Client: The target is a bacterial glutaredoxin domain-containing protein: MKEVIVYSKNLCGYCVQAKNWLKSKNIEFKEINIEEQLEAREFVISQGHRTMPQIYIEGQSIGGYQQLIQLNESAFN
The starting binder is a nanobody: DVQLVESGGGLVQAGGSLGLSCAASGTIISKGAAGWYRQAPGKQREMVATSLRSGSTYYADSAKGRFTISRDNAKNTVYLQMNSLKPEDTAVYYCNYLGPGRSFDYARYWGQGTQVTVSS

Predicted structure:
């Protein structure tokens, strides 16, 4: 199974939807809240991101919620 | 006022090395992220290397294994050691500082840039 990281922030509806989507597909993931982990904030900004969530699979950015829900389950194995 | 002043650029032959430095004033770089970006003629500015406040580092694929970012918090300075230089590394190199903040509410500062030219 590929490593999945969801970068999130507080009060983020799409972040909740992304996590729920992953759970509904039985895909394990790590959540990193950029307001709780200051270095995660620095990382996502350094990568040019300006919105949450940001989803990474095996260290590669796949985008946000809209990009996530277009993937099939084979993207995670 | 926050100022970032880059130095160390110049002309170097392919395969050579250069060390860049960026002296910061008006802020304390240990409180945020510092990094190096570059812009070649006709191209968009791109991240080359980033140092997070803890010292963790991230590199663009084009720089991995050849470039090393480091910082000296006591001197309020960030460095980029560039080895095995290629003509494709020719660009203006900019120091960047990302100050403390929450979410995307942040202050981001840029230096004026230093030219690096790599001849074949």
Where do they meet?

Consultant: The site spans a helical stretch of the target, Leu38 to Gln47, and loop residues Lys9, Ile34, Glu35 and Arg50 to Met52. The nanobody, numbered sequentially, reaches it mainly through CDR2 and CDR3. All structures and binding outcomes here are computed predictions, not measurements.

Client: What do the binder mutations L52W/G99D do?

Consultant: The variant ranks worse than the start and has no reliable pose. In CDR2, Leu52 rests against target Glu39 and Glu42; in CDR3, the Gly99 backbone hydrogen-bonds to target Arg41. Tryptophan's bulk or aspartate's charge could disturb these contacts.

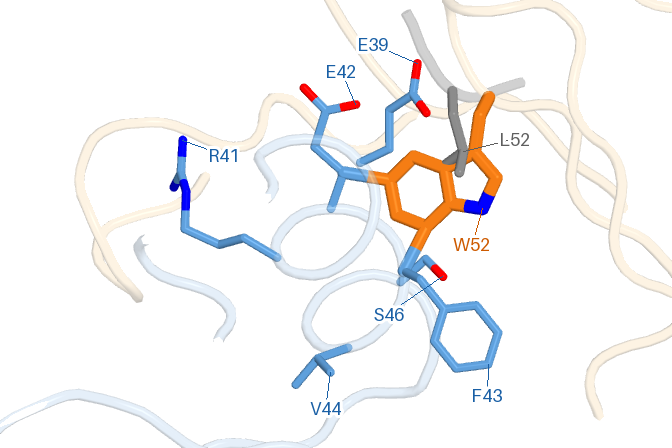
L52W near target Glu39, Glu42 and Phe43, with the old side chain gray, the new one orange and target residues blue. Dashes in these pictures mark polar contacts in a single prediction; the discussion ignores those that don't recur across predictions.

Client: And L52F/S54L, in CDR2?

Consultant: Predicted binding is about unchanged, so the start stays. Phe52 adds contact with target Phe43. Leu54 trades serine's side-chain hydrogen bond to target Glu39 for packing, while binder Gly55 and Ser56 gain bonds to that glutamate. Other packing is lost, so the changes may cancel.

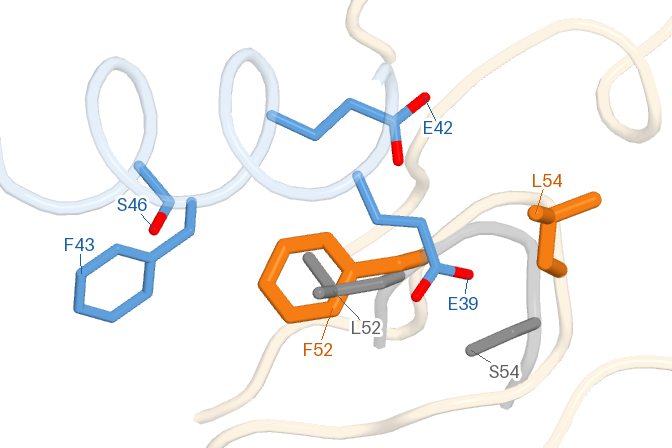
L52F/S54L with target Glu39, Glu42, Phe43 and Ser46.

Client: What about P100V/R108E, in CDR3?

Consultant: This pair is predicted to bind better and becomes the incumbent. Pro100 only grazes target Arg41, whereas valine nestles against the target's Leu38, Arg41, Glu42 and Ile45, plausibly covering nonpolar surface on the helix. Glu108 brushes target Arg50, where a negative charge may suit. Neither mutation is tested alone.

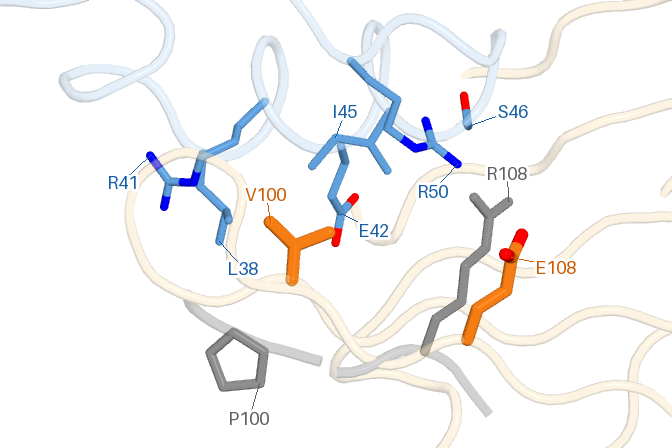
P100V/R108E with target Leu38, Arg41, Glu42, Ile45 and Arg50.

Client: Suppose those positions become V100W/E108K?

Consultant: That ranks far worse, with no dependable pose. Tryptophan may be too large for valine's place on the target helix, and lysine puts a positive charge near target Arg50.

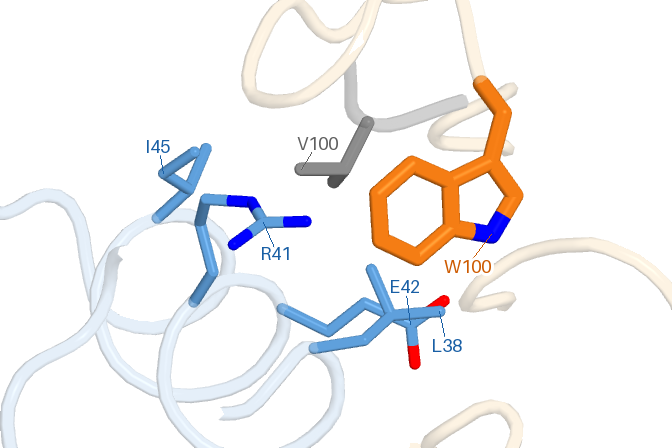
V100W laid onto the incumbent's pose, with target Leu38, Arg41, Glu42 and Ile45.

Client: How does T50V/F104L fare?

Consultant: It is predicted to boost binding, and both mutations are kept. In CDR2, Thr50 only skims target Ser46 and Gln47; valine, with a methyl replacing the hydroxyl, sits against Ser46. In CDR3, Leu104 retains phenylalanine's contacts with the target's Ile34, Ile45, Thr51 and Met52 but leaves Arg50. Leucine may fit this largely hydrophobic patch more easily, though either mutation could supply the gain.

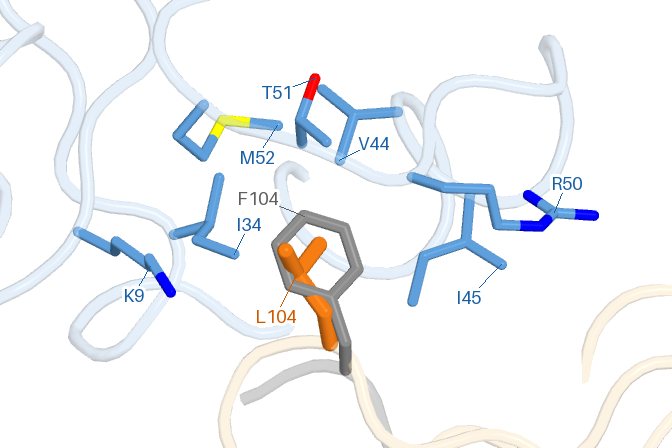
F104L among target Ile34, Ile45, Arg50, Thr51 and Met52.

Client: What happens with V50P/L52K?

Consultant: Predicted binding is far worse, and the pose is uncertain. Proline may distort the strand holding Val50 against target Ser46. Lysine might seem suited to target Glu39 and Glu42, but it replaces a leucine that lies against both and against Phe43, so packing may matter more than charge.

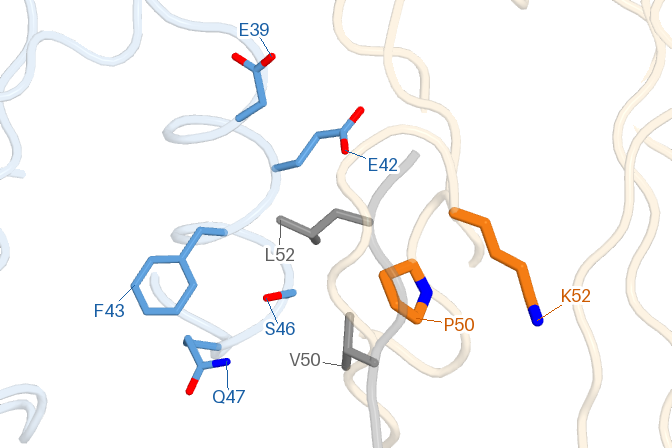
V50P/L52K with target Glu39, Glu42, Phe43 and Ser46.

Client: And R102E/S103G, in CDR3?

Consultant: The variant ranks far worse and cannot be placed reliably. In the incumbent, Arg102 hardly reaches target Arg41, and Ser103 leans on target Glu35. The new glutamate might repel Glu35, while glycine removes a side chain and may loosen the loop.

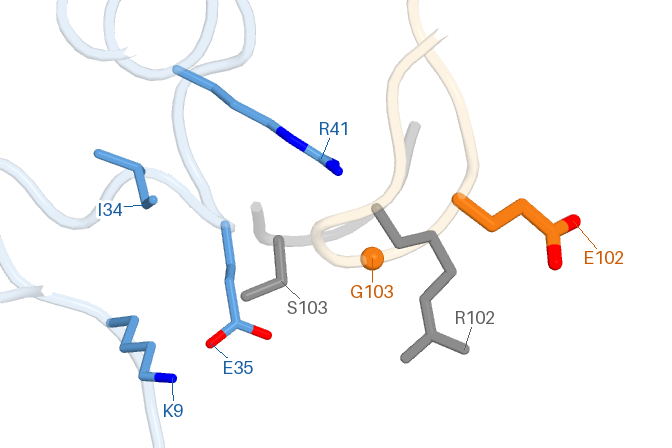
R102E/S103G near target Glu35 and Arg41.

Client: What of R53G/S103E?

Consultant: These mutations are predicted to diminish binding sharply, leaving no trustworthy pose. Arg53 in CDR2 forms a salt bridge with target Glu42 and lies against Leu38, and glycine can do neither. Glu103 would also bring a like charge beside target Glu35.

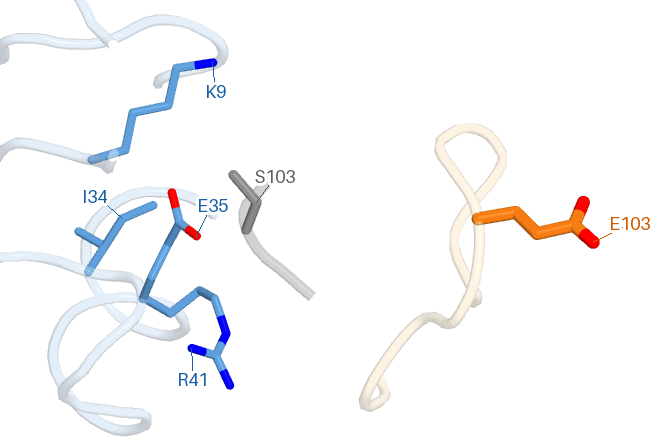
S103E laid onto the incumbent's pose, with target Lys9, Ile34, Glu35 and Arg41.

Client: How about S54G/S56T, in CDR2?

Consultant: It ranks worse. Both serines hydrogen-bond to target Glu39. Gly54 bonds only through its backbone, and Thr56 scarcely meets the glutamate despite keeping a hydroxyl. Losing the serine bonds is a plausible cause, although CDR3 contacts shift too.

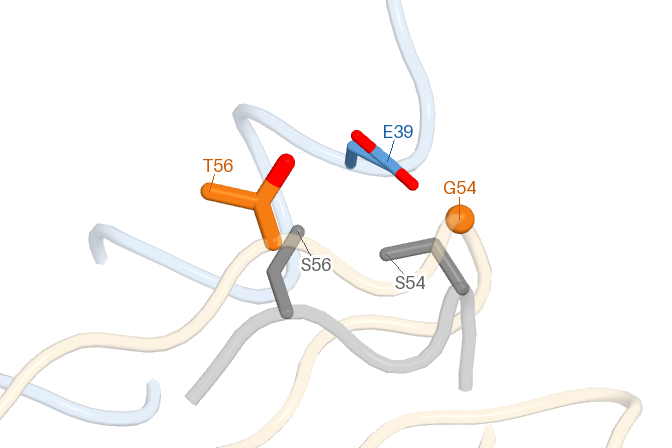
S54G/S56T beside target Glu39.

Client: And S56Y/Y58H, along the same stretch?

Consultant: This variant is predicted to bind worse. Tyr56 loses serine's hydrogen bond to target Glu39, perhaps because its hydroxyl sits too far out. His58 still meets target Phe43, but offers a smaller, more polar ring than tyrosine.

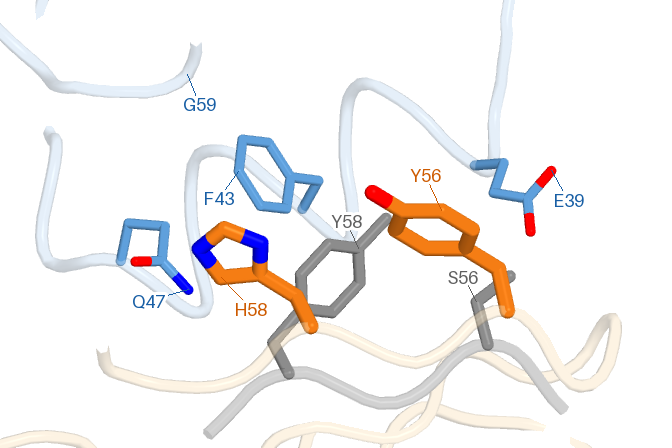
S56Y/Y58H with target Glu39, Phe43 and Gln47.

Client: What does S56N/L104R give?

Consultant: It ranks far worse, without a credible pose. Arginine would push a charge into leucine's hydrophobic patch at target Ile34, Ile45 and Met52, which is probably costly. Asparagine may also fail to reproduce serine's bond to target Glu39.

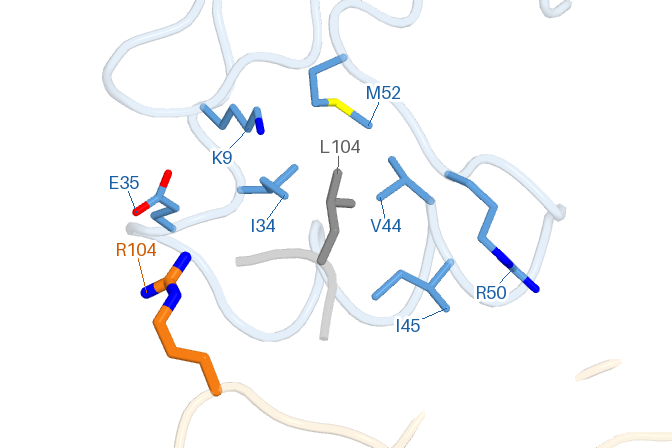
L104R laid onto the incumbent's pose, with target Ile34, Glu35, Ile45 and Met52.

Client: And R102Q/Y106A, in CDR3?

Consultant: Binding is predicted to be far worse, and no pose is clear. Tyr106 lies against target Ile45 and Arg50 and hydrogen-bonds to the latter; alanine lacks both ring and hydroxyl. Arg102 makes little contact, but its lost charge could matter too.

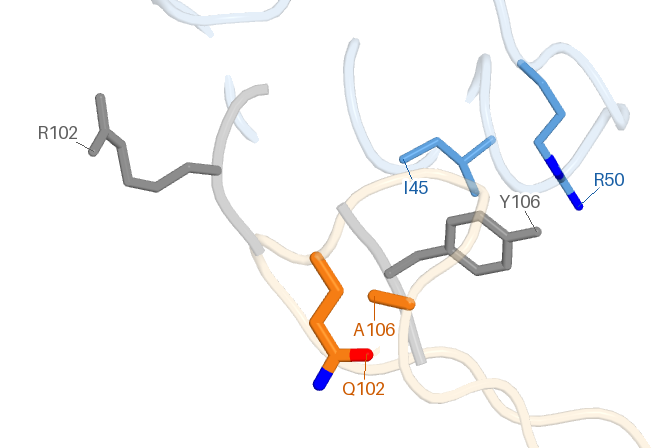
R102Q/Y106A laid onto the incumbent's pose, with target Ile45 and Arg50.

Client: What about T57A/G99L?

Consultant: The pair ranks better and becomes the incumbent. Neither position 57 in CDR2 nor 99 in CDR3 touches the target consistently, in the preceding design or this one, so contacts do not explain the gain. An effect on loop shape is possible.

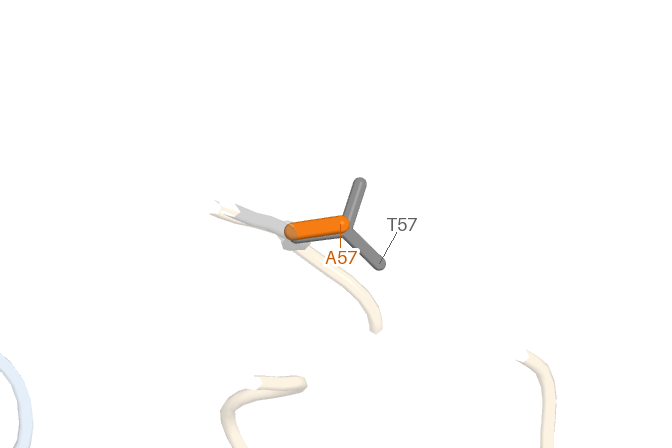
T57A, with no target residue close enough to draw.

Client: How does A33I/S103G do?

Consultant: It is predicted to bind far worse. In CDR1, Ala33 only brushes target Glu42, while isoleucine presses against Glu42 and Ile45. However, binder Arg53, Leu98 and Val100 lose some packing, which suggests crowding. Gly103 exchanges serine's hydrogen bond to target Glu35 for a backbone bond to Arg41.

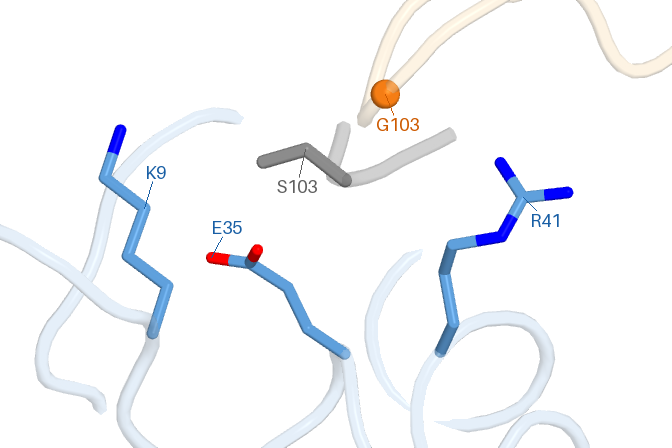
S103G with target Lys9, Glu35 and Arg41.

Client: And Y58F/L98F?

Consultant: That ranks far worse, for reasons the contacts leave unclear. Phe58 still meets target Phe43, and Phe98 in CDR3 keeps leucine's contacts with target Ile45 and Ser46. The missing hydroxyl at 58 or the bulkier ring at 98 might be responsible.

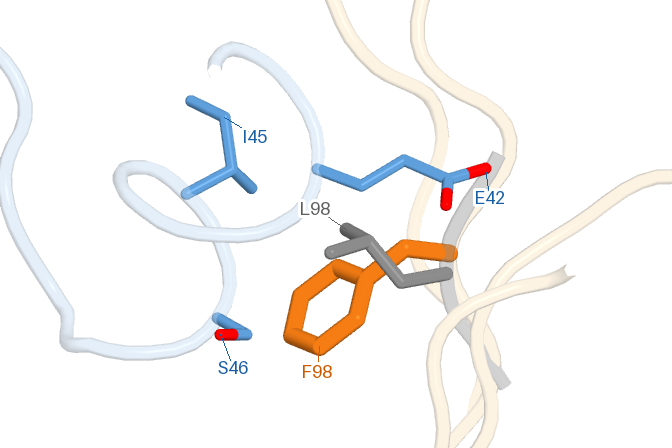
L98F with target Glu42, Ile45 and Ser46.

Client: What comes of A33V/V100E?

Consultant: It is predicted to diminish binding greatly. Val33 settles against target Glu42, and Glu100 forms a salt bridge with target Arg41. Yet valine's packing at 100 against target Glu42 and Ile45 disappears, as does the backbone bond from binder Gly101 to target Arg41. The salt bridge apparently cannot make up for the losses.

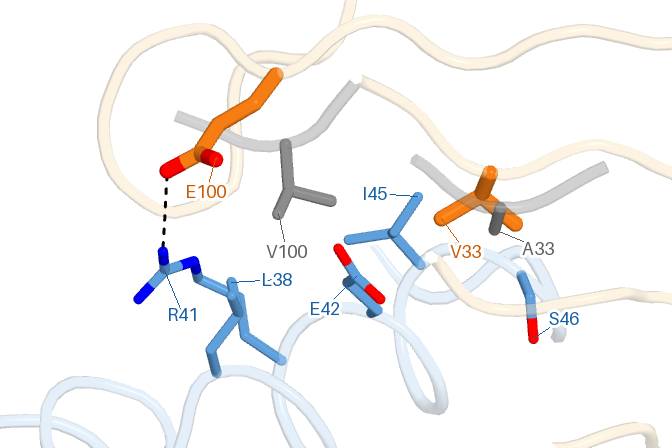
A33V/V100E with target Arg41, Glu42, Ile45 and Ser46.

Client: Which design is best overall?

Consultant: The one carrying T50V/T57A/G99L/P100V/F104L/R108E is predicted to bind far better than the start, with moderate confidence in the modelled interface.
Its sequence is: DVQLVESGGGLVQAGGSLGLSCAASGTIISKGAAGWYRQAPGKQREMVAVSLRSGSAYYADSAKGRFTISRDNAKNTVYLQMNSLKPEDTAVYYCNYLLVGRSLDYAEYWGQGTQVTVSS

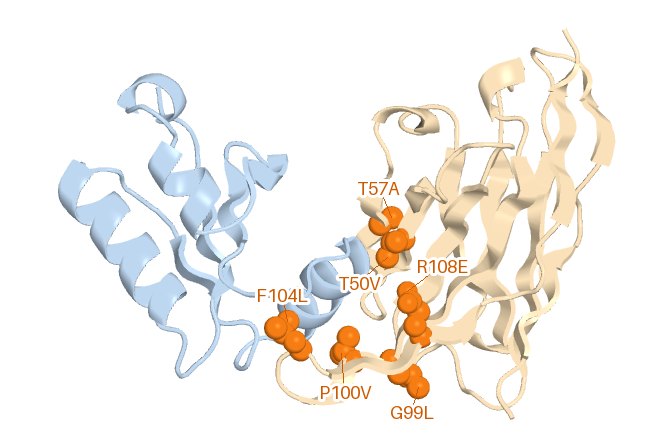
The final complex, with the target pale blue, the binder pale orange and side chains that differ from the start as orange spheres.

Client: What does this target want from a binder?

Consultant: The predictions favor moderately sized hydrophobic side chains at the center: binder Val50 and Leu98 at target Ser46, Leu52 at Phe43, Val100 at Glu42 and Ile45, and Leu104 at Ile34, Ile45 and Met52. Binder Tyr58 and Tyr106 lay rings against target Phe43 and Arg50.

They also favor polar partners for the target's glutamates: binder Arg53 for Glu42, Ser54 and Ser56 for Glu39, and Ser103 for Glu35. Backbone hydrogen bonds link binder Tyr37 to target Ser46 and binder Gly101 to target Arg41.

Because the mutations come in pairs, individual blame is uncertain. Still, the predictions argue against charges at binder positions 52, 100 and 104, tryptophan at 52 or 100, extra bulk at 33 or 98, and replacing Arg53, Ser56, Ser103 or Tyr106.